# Designing a minibinder against a cyclic nucleotide-binding protein

The target is a cyclic nucleotide-binding domain-containing protein from unclassified Chloroflexota.

Target sequence: MAYEETLASVPLFSRLERSDLARLGKVVVPRKYPKGETIVQEGEQAVAFYVVVSGKVAVTKGGKTLNTMKPGGFFGDMALLDGYPRSASVSAVEDTECLVMTRWDFTAELRTNPTIALAMLPVLCKRIRELEGEEVR

Starting binder: SRLLEAIERFIEFVANALEAGSSDEDFEEEFERAFDFFDRAIEYAKENGRDPDLVEILEALLDILKIIYEYYKSV

A model of the two together, with the target as the first chain:
Amino acid sequence: MAYEETLASVPLFSRLERSDLARLGKVVVPRKYPKGETIVQEGEQAVAFYVVVSGKVAVTKGGKTLNTMKPGGFFGDMALLDGYPRSASVSAVEDTECLVMTRWDFTAELRTNPTIALAMLPVLCKRIRELEGEEVR
Amino acid sequence: SRLLEAIERFIEFVANALEAGSSDEDFEEEFERAFDFFDRAIEYAKENGRDPDLVEILEALLDILKIIYEYYKSV
Repeated sequence: MAYEETLASVPLFSRLERSDLARLGKVVVPRKYPKGETIVQEGEQAVAFYVVVSGKVAVTKGGKTLNTMKPGGFFGDMALLDGYPRSASVSAVEDTECLVMTRWDFTAELRTNPTIALAMLPVLCKRIRELEGEEVR
Repeated sequence: SRLLEAIERFIEFVANALEAGSSDEDFEEEFERAFDFFDRAIEYAKENGRDPDLVEILEALLDILKIIYEYYKSV
């Protein structure tokens, strides 16, 4: 399976080396969600990160659809780091498969492999820089 | 910015410390100073109504640095 390529497309993991991506690929679990199933519920504690592999999901808040995501879309990447309650619900609008990474599995990997943790720090710094002003491109 | 420059300098320090594999007491003090720095920066950002995304990113950086610190102390 090409989980490494899928993970490499996630901005938070964009600076990881191939071997580190492979390690994260070992802790993701594919999971299927039938049409209509809620994957994450608005207001619940965020415990996992998701990448859509097949199917389609809708992001809803207060009953209104804000966005939809196709294969390659991802959600919950900051949940790996902070565990804040979900600001929106995500549900399968057709039979969907996601790669799922729990915060627990991710944190355990960081504790044994600091190169992953180190590679993420510059990405977070870049996000601060973007918030403080326009980035020169 | 001064905030970003301080963070980037500390990140470079952390990378060097992990490469050295040191348990030097000076490295422990530097981590503890950085934790205090992040606590203060987070508090300041919250008190002054700064972007909630900035607070979230600072908290994430602190959490990751704490994980690296525990790894550093274990080797």

All structures and binding effects here are computed rather than measured, so they may be mistaken.

## 1. I57T/I67F

Problem: On the binder's third helix, I57 touches target L124, R127, I128 and L131, while I67 meets target L110 and R111. What does I57T/I67F do?

Solution: It is predicted to be deleterious. F67 adds target T107, but the smaller T57 loses L131, and binder E56 and E59 let go of target Y84. Those losses may outweigh the gain.

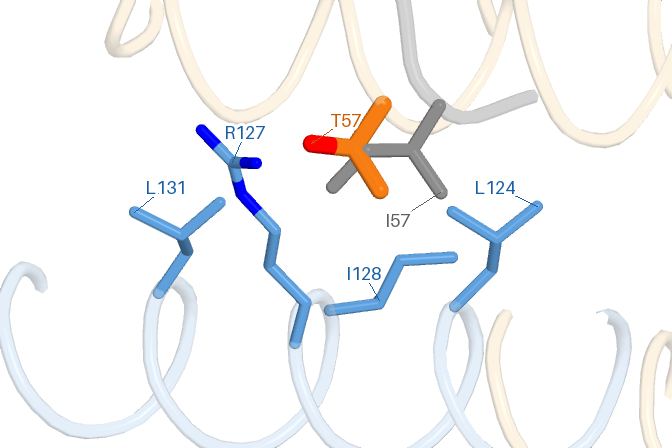
I57T beside target L124, R127, I128 and L131, with the old side chain gray, the new one orange and target residues blue. Each close-up shows one of several predicted models, with close polar atoms joined by dashes; a bond that most other predictions lack is treated as absent in the text.

## 2. E8W/I11V

Problem: On the binder's first helix, E8 touches target C125 and forms a salt bridge with R129, and I11 contacts target L121. How does E8W/I11V fare?

Solution: Expect it to hurt badly. W8 reaches target P122 but cannot make the salt bridge, a plausible cost. V11 keeps target L121, though binder L61 loses it.

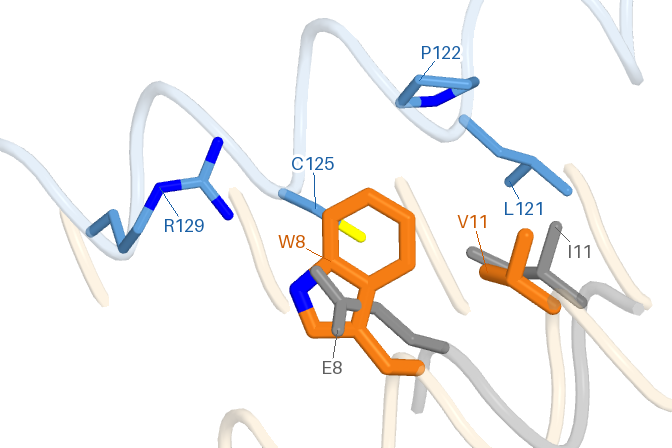
E8W/I11V with target L121, P122, C125 and R129.

## 3. L54I/I57Y

Problem: Binder L54 and I57 share target I128. What comes of L54I/I57Y?

Solution: The prediction is neutral. I54 shifts to target L131 and E132, Y57 adds M78, and binder D53 loses L131. This end of the helix seems to tolerate rearrangement.

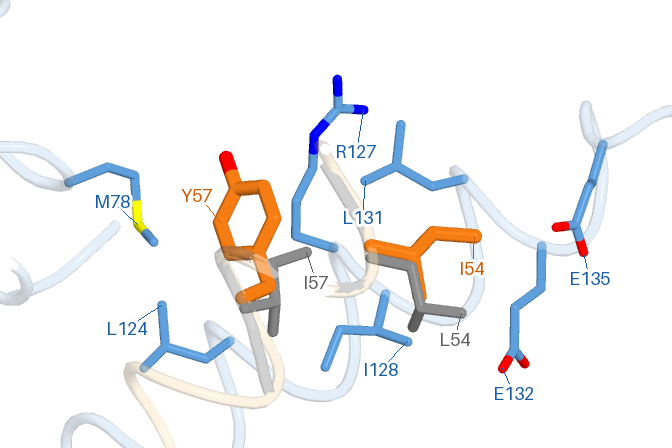
L54I/I57Y with target M78, L124, R127, I128, L131 and E132.

## 4. E56R/I64L

Problem: Binder E56 lies against target M78, Y84 and the similarly charged D82. Binder I64 sits among target L81, A117, M120 and L121. What about E56R/I64L?

Solution: This mutant is predicted to be beneficial and becomes the working design. R56 forms a salt bridge with target D82, while L64 keeps the same neighbors. Turning repulsion into attraction is the likeliest reason, although neither swap is tested alone.

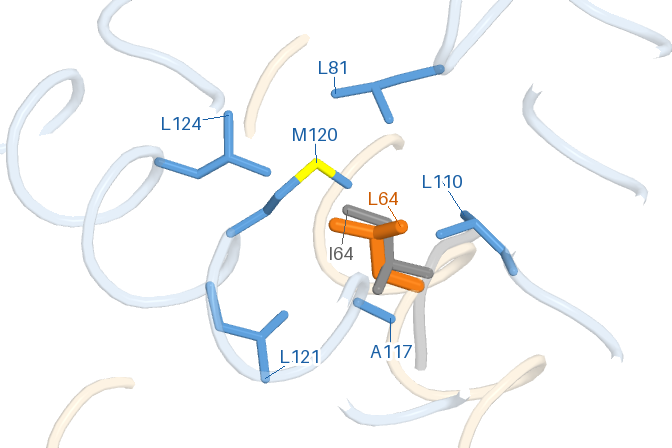
I64L among target L81, A117, M120 and L121.

## 5. I11T/V14A/L18Y/L65F

Problem: Binder I11 and L65 touch target L121, while L18 contacts target L118 and V14 grazes it. Does I11T/V14A/L18Y/L65F matter?

Solution: Little change is expected. T11 and F65 still reach target L121, and Y18 adds P114 and T115, while binder A15 loses L118. These positions appear forgiving.

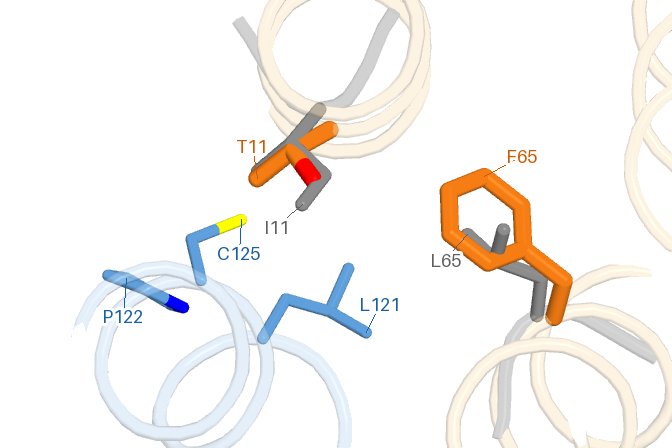
I11T/L65F near target L121, P122 and C125.

## 6. L4A/I57T

Problem: Binder L4 covers target C125, I128 and R129, and I57 now touches target L124, R127 and I128. What happens when L4A/I57T shrinks both?

Solution: The effect is predicted to be neutral. T57 keeps those partners and A4 retains only R129. Binder I7 picks up target C125, and binder L58 and L61 reach I128, perhaps compensating.

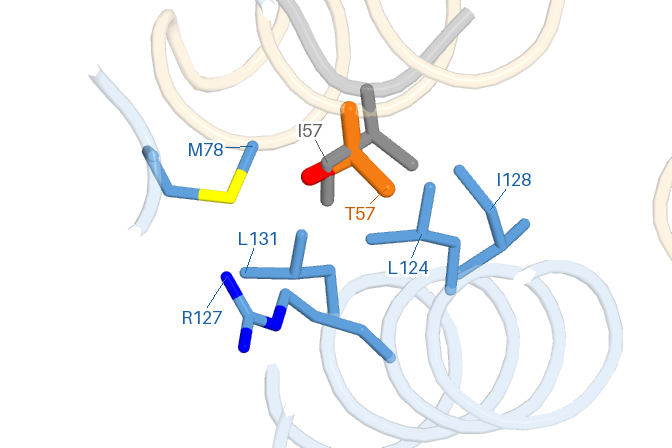
I57T facing target L124, R127 and I128.

## 7. R56K/A60R/L64A/I67L

Problem: Along the binder's third helix, R56 pairs with target D82, A60 touches L81, L64 fills the hydrophobic patch around M120, and I67 meets L110. What follows from R56K/A60R/L64A/I67L?

Solution: It is predicted to be strongly deleterious, and no reliable complex emerges. Alanine might leave a cavity at 64 and arginine might crowd position 60, but the causes cannot be separated.

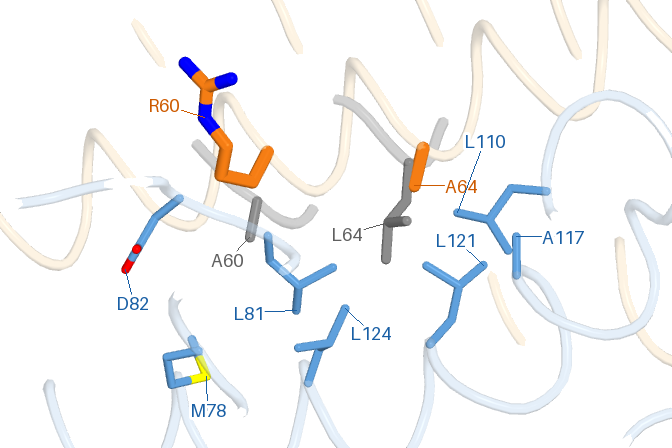
A60R/L64A with target M78, L81, D82, A117 and L121.

## 8. E29K/L54Y/I57T/L65I

Problem: Binder E29, on the second helix, has no lasting target contact. L54 and I57 adjoin target I128, and L65 meets L121. Where does E29K/L54Y/I57T/L65I land?

Solution: It comes out about level in the prediction. Y54 hydrogen-bonds to target E132 and T57 to R127, while binder E8 loses C125. The new bonds may merely replace bonds to water.

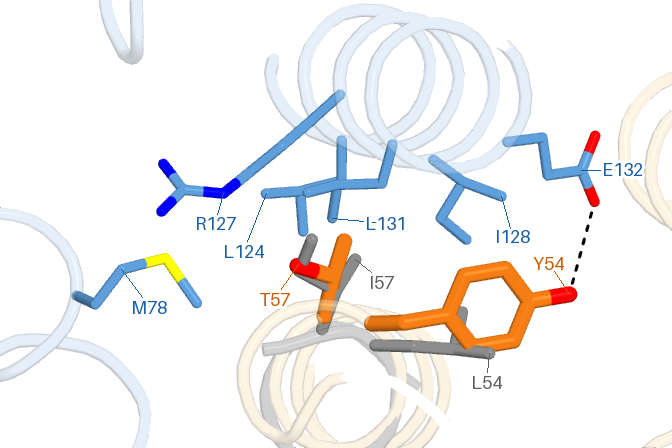
L54Y/I57T with target R127, I128, L131 and E132.

## 9. L4F/I57R/L61F/Y71L

Problem: Binder L4 and I57 flank target I128, L61 contacts target L121 and L124, and Y71 rests against target P114. What is the effect of L4F/I57R/L61F/Y71L?

Solution: The mutant is expected to hurt severely, with its placement left uncertain. R57 could repel target R127, or F61 could be too bulky, though both explanations are guesses.

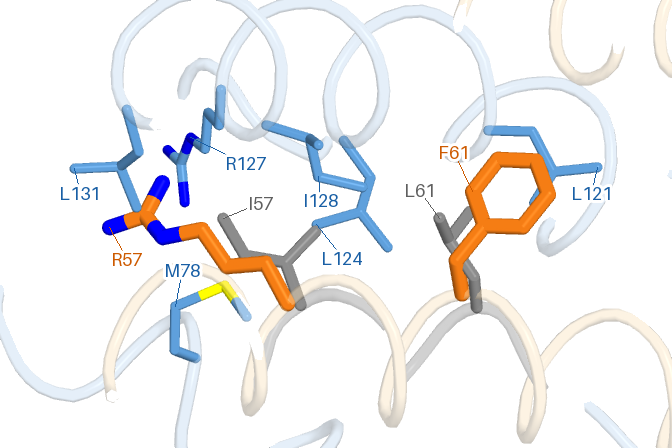
I57R/L61F with target L121, L124, R127 and I128.

## 10. L4F/I7E/D63E/I68M

Problem: Binder L4 contacts target C125, I128 and R129, and I7 brushes the first two. Binder D63 skims target L81, while I68 touches A117 and L118. How does L4F/I7E/D63E/I68M compare?

Solution: A large loss is predicted. E7 gains a salt bridge to target R129 and M68 adds L121, but F4 keeps only R129. A4 lost the same contacts harmlessly, so the explanation may lie in phenylalanine's bulk or a charge beside hydrophobic surface at 7.

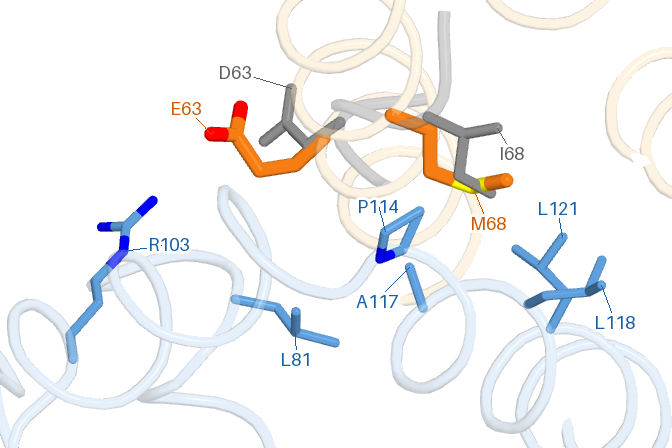
D63E/I68M with target L81, R103, A117, L118 and L121.

## 11. L54F/L61D/L65M/I67L

Problem: Binder L54 meets target I128, L61 and L65 share target L121, and I67 touches target L110. What does L54F/L61D/L65M/I67L bring?

Solution: This set is predicted to be highly deleterious. F54 and L67 extend their contacts, and M65 loses steady contact. D61 still lies against target L121 and L124, where shielding a charge from water is probably costly.

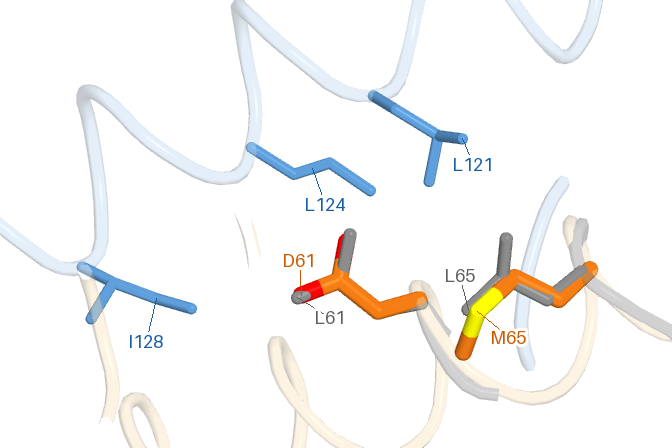
L61D/L65M near target L121, L124 and I128.

## 12. E5N/D53L

Problem: Binder E5 has no consistent target partner, and D53 touches target L131. Does E5N/D53L make a difference?

Solution: None to speak of is predicted. N5 stays free of the target and L53 still meets L131, suggesting this contact is indifferent to charge.

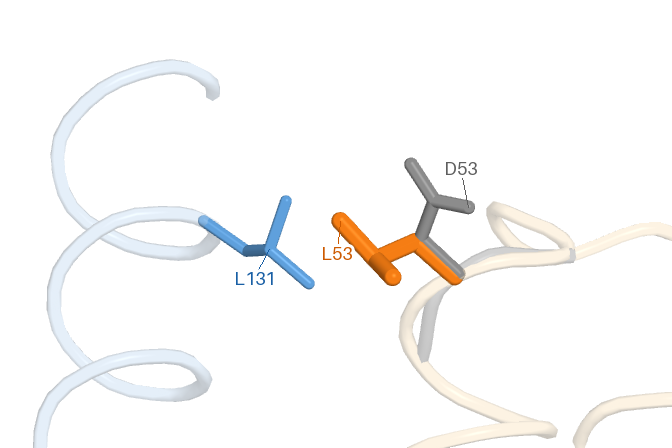
D53L next to target L131.

## 13. E8I/R56E/E59M/L61A

Problem: Binder E8 and R56 form salt bridges with target R129 and D82, E59 hydrogen-bonds to target Y84, and L61 contacts L121 and L124. What results from E8I/R56E/E59M/L61A?

Solution: These swaps are expected to hurt greatly. Both original bridges and the hydrogen bond vanish, and A61 scarcely reaches the target leucines. E56 pairs with target R86 but again faces D82. Several losses probably add up.

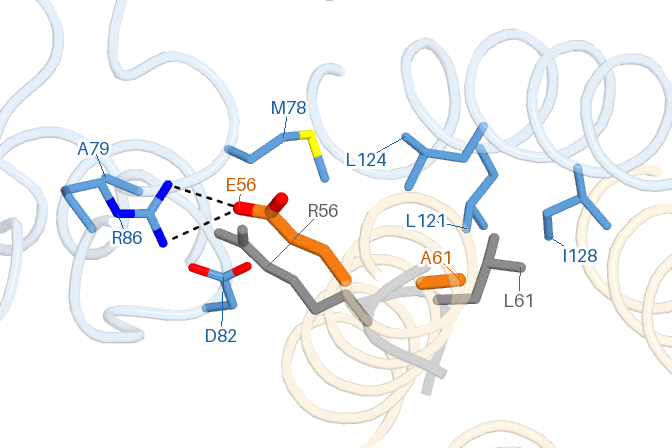
R56E/L61A with target D82, R86, L121 and L124.

## 14. S1R/I7Q/D53E/L64D

Problem: Binder S1 hydrogen-bonds to target E132, I7 skims C125 and I128, D53 touches L131, and L64 nestles between L81 and M120. How does S1R/I7Q/D53E/L64D perform?

Solution: The predicted effect is severely deleterious, and the model cannot settle on a binding mode. The main suspect is D64, which would bring a charge into a hydrophobic patch.

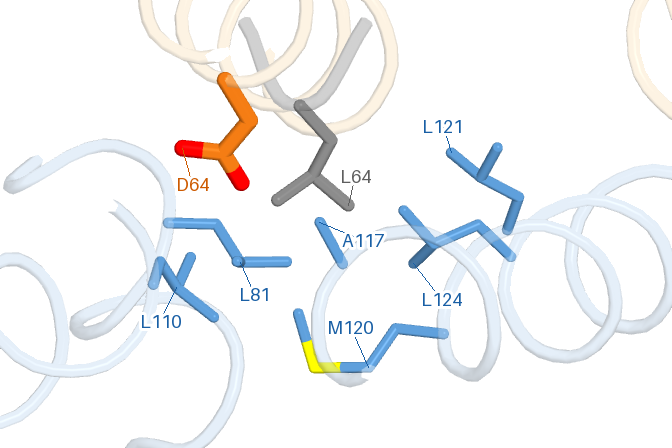
L64D, overlaid on the working design's pose, with target L81, A117, M120 and L121.

## 15. D53L/A60N/I67F/Y71W

Problem: Binder D53, A60, I67 and Y71 touch target L131, L81, L110 and P114, respectively. What happens with D53L/A60N/I67F/Y71W?

Solution: The combination is expected to help and becomes the working design. N60 adds target M78 and a hydrogen bond to D82, F67 adds T107 and R111, and L53 and W71 keep their partners. Broader coverage plausibly explains the gain. D53L was part of a neutral mutant and I67F of a deleterious one, so no single swap can claim the credit.

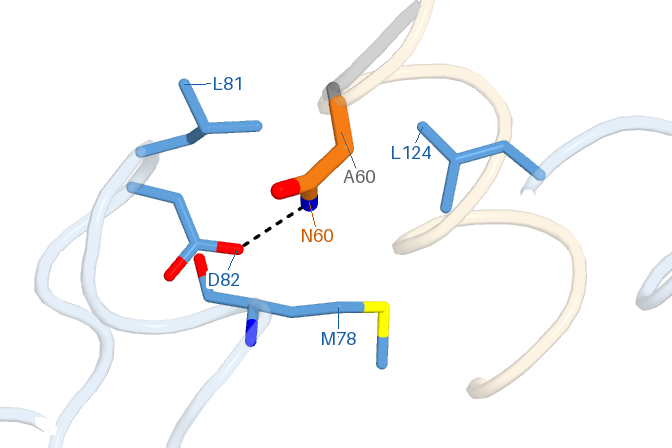
A60N with target M78, L81 and D82.

## 16. I11L/L18K/L64R/F67L

Problem: Binder I11 touches target L121, L18 meets P114, L64 occupies the patch around M120, and F67 spans T107, L110 and R111. What does I11L/L18K/L64R/F67L do?

Solution: It is predicted to hurt heavily, leaving no trustworthy bound structure. R64 probably suits the hydrophobic patch poorly, and L67 may cover less surface than the ring.

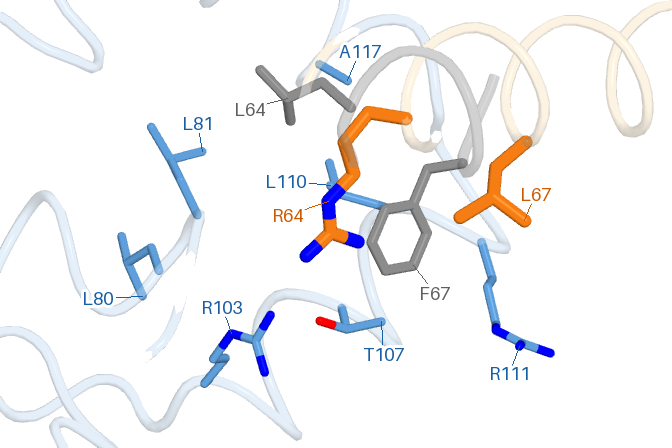
L64R/F67L with target L81, T107, L110, R111 and A117.

## What this target wants

The best design overall comes from mutant 15 and carries D53L/E56R/A60N/I64L/I67F/Y71W.

Final binder: SRLLEAIERFIEFVANALEAGSSDEDFEEEFERAFDFFDRAIEYAKENGRDPLLVRILENLLDLLKFIYEWYKSV

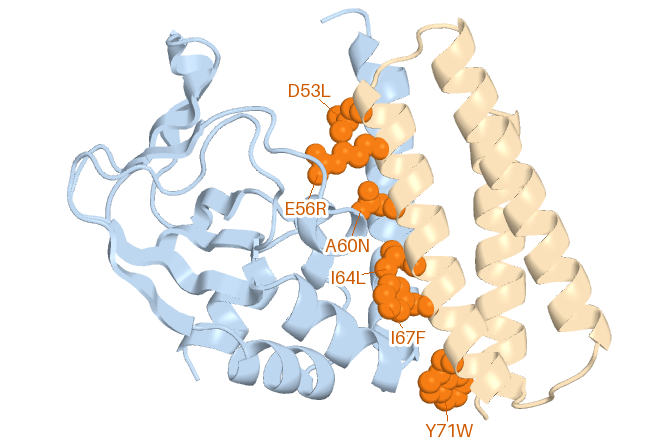
The final complex, with the target pale blue, the binder pale orange and side chains changed from the start as orange spheres.

The predictions favor a hydrophobic stripe on the binder's third helix, centered on L61 and L64, against target L81, A117, M120, L121 and L124. They favor medium-sized aliphatic side chains there: every mutant with a charge or alanine at either position, or phenylalanine at 61, fares far worse, though always alongside other swaps. Aromatic F67 and W71 extend the stripe toward target L110 and P114.

Around it, the predictions favor complementary polar groups: binder R56 and N60 for target D82, E59 for Y84, and E8 for R129. Binder positions 11, 53, 54, 57 and 65 accept more variety. The changes to avoid are an acid at 56, a hydrophobic replacement for E8, phenylalanine at 4 and, above all, a charge in the hydrophobic center.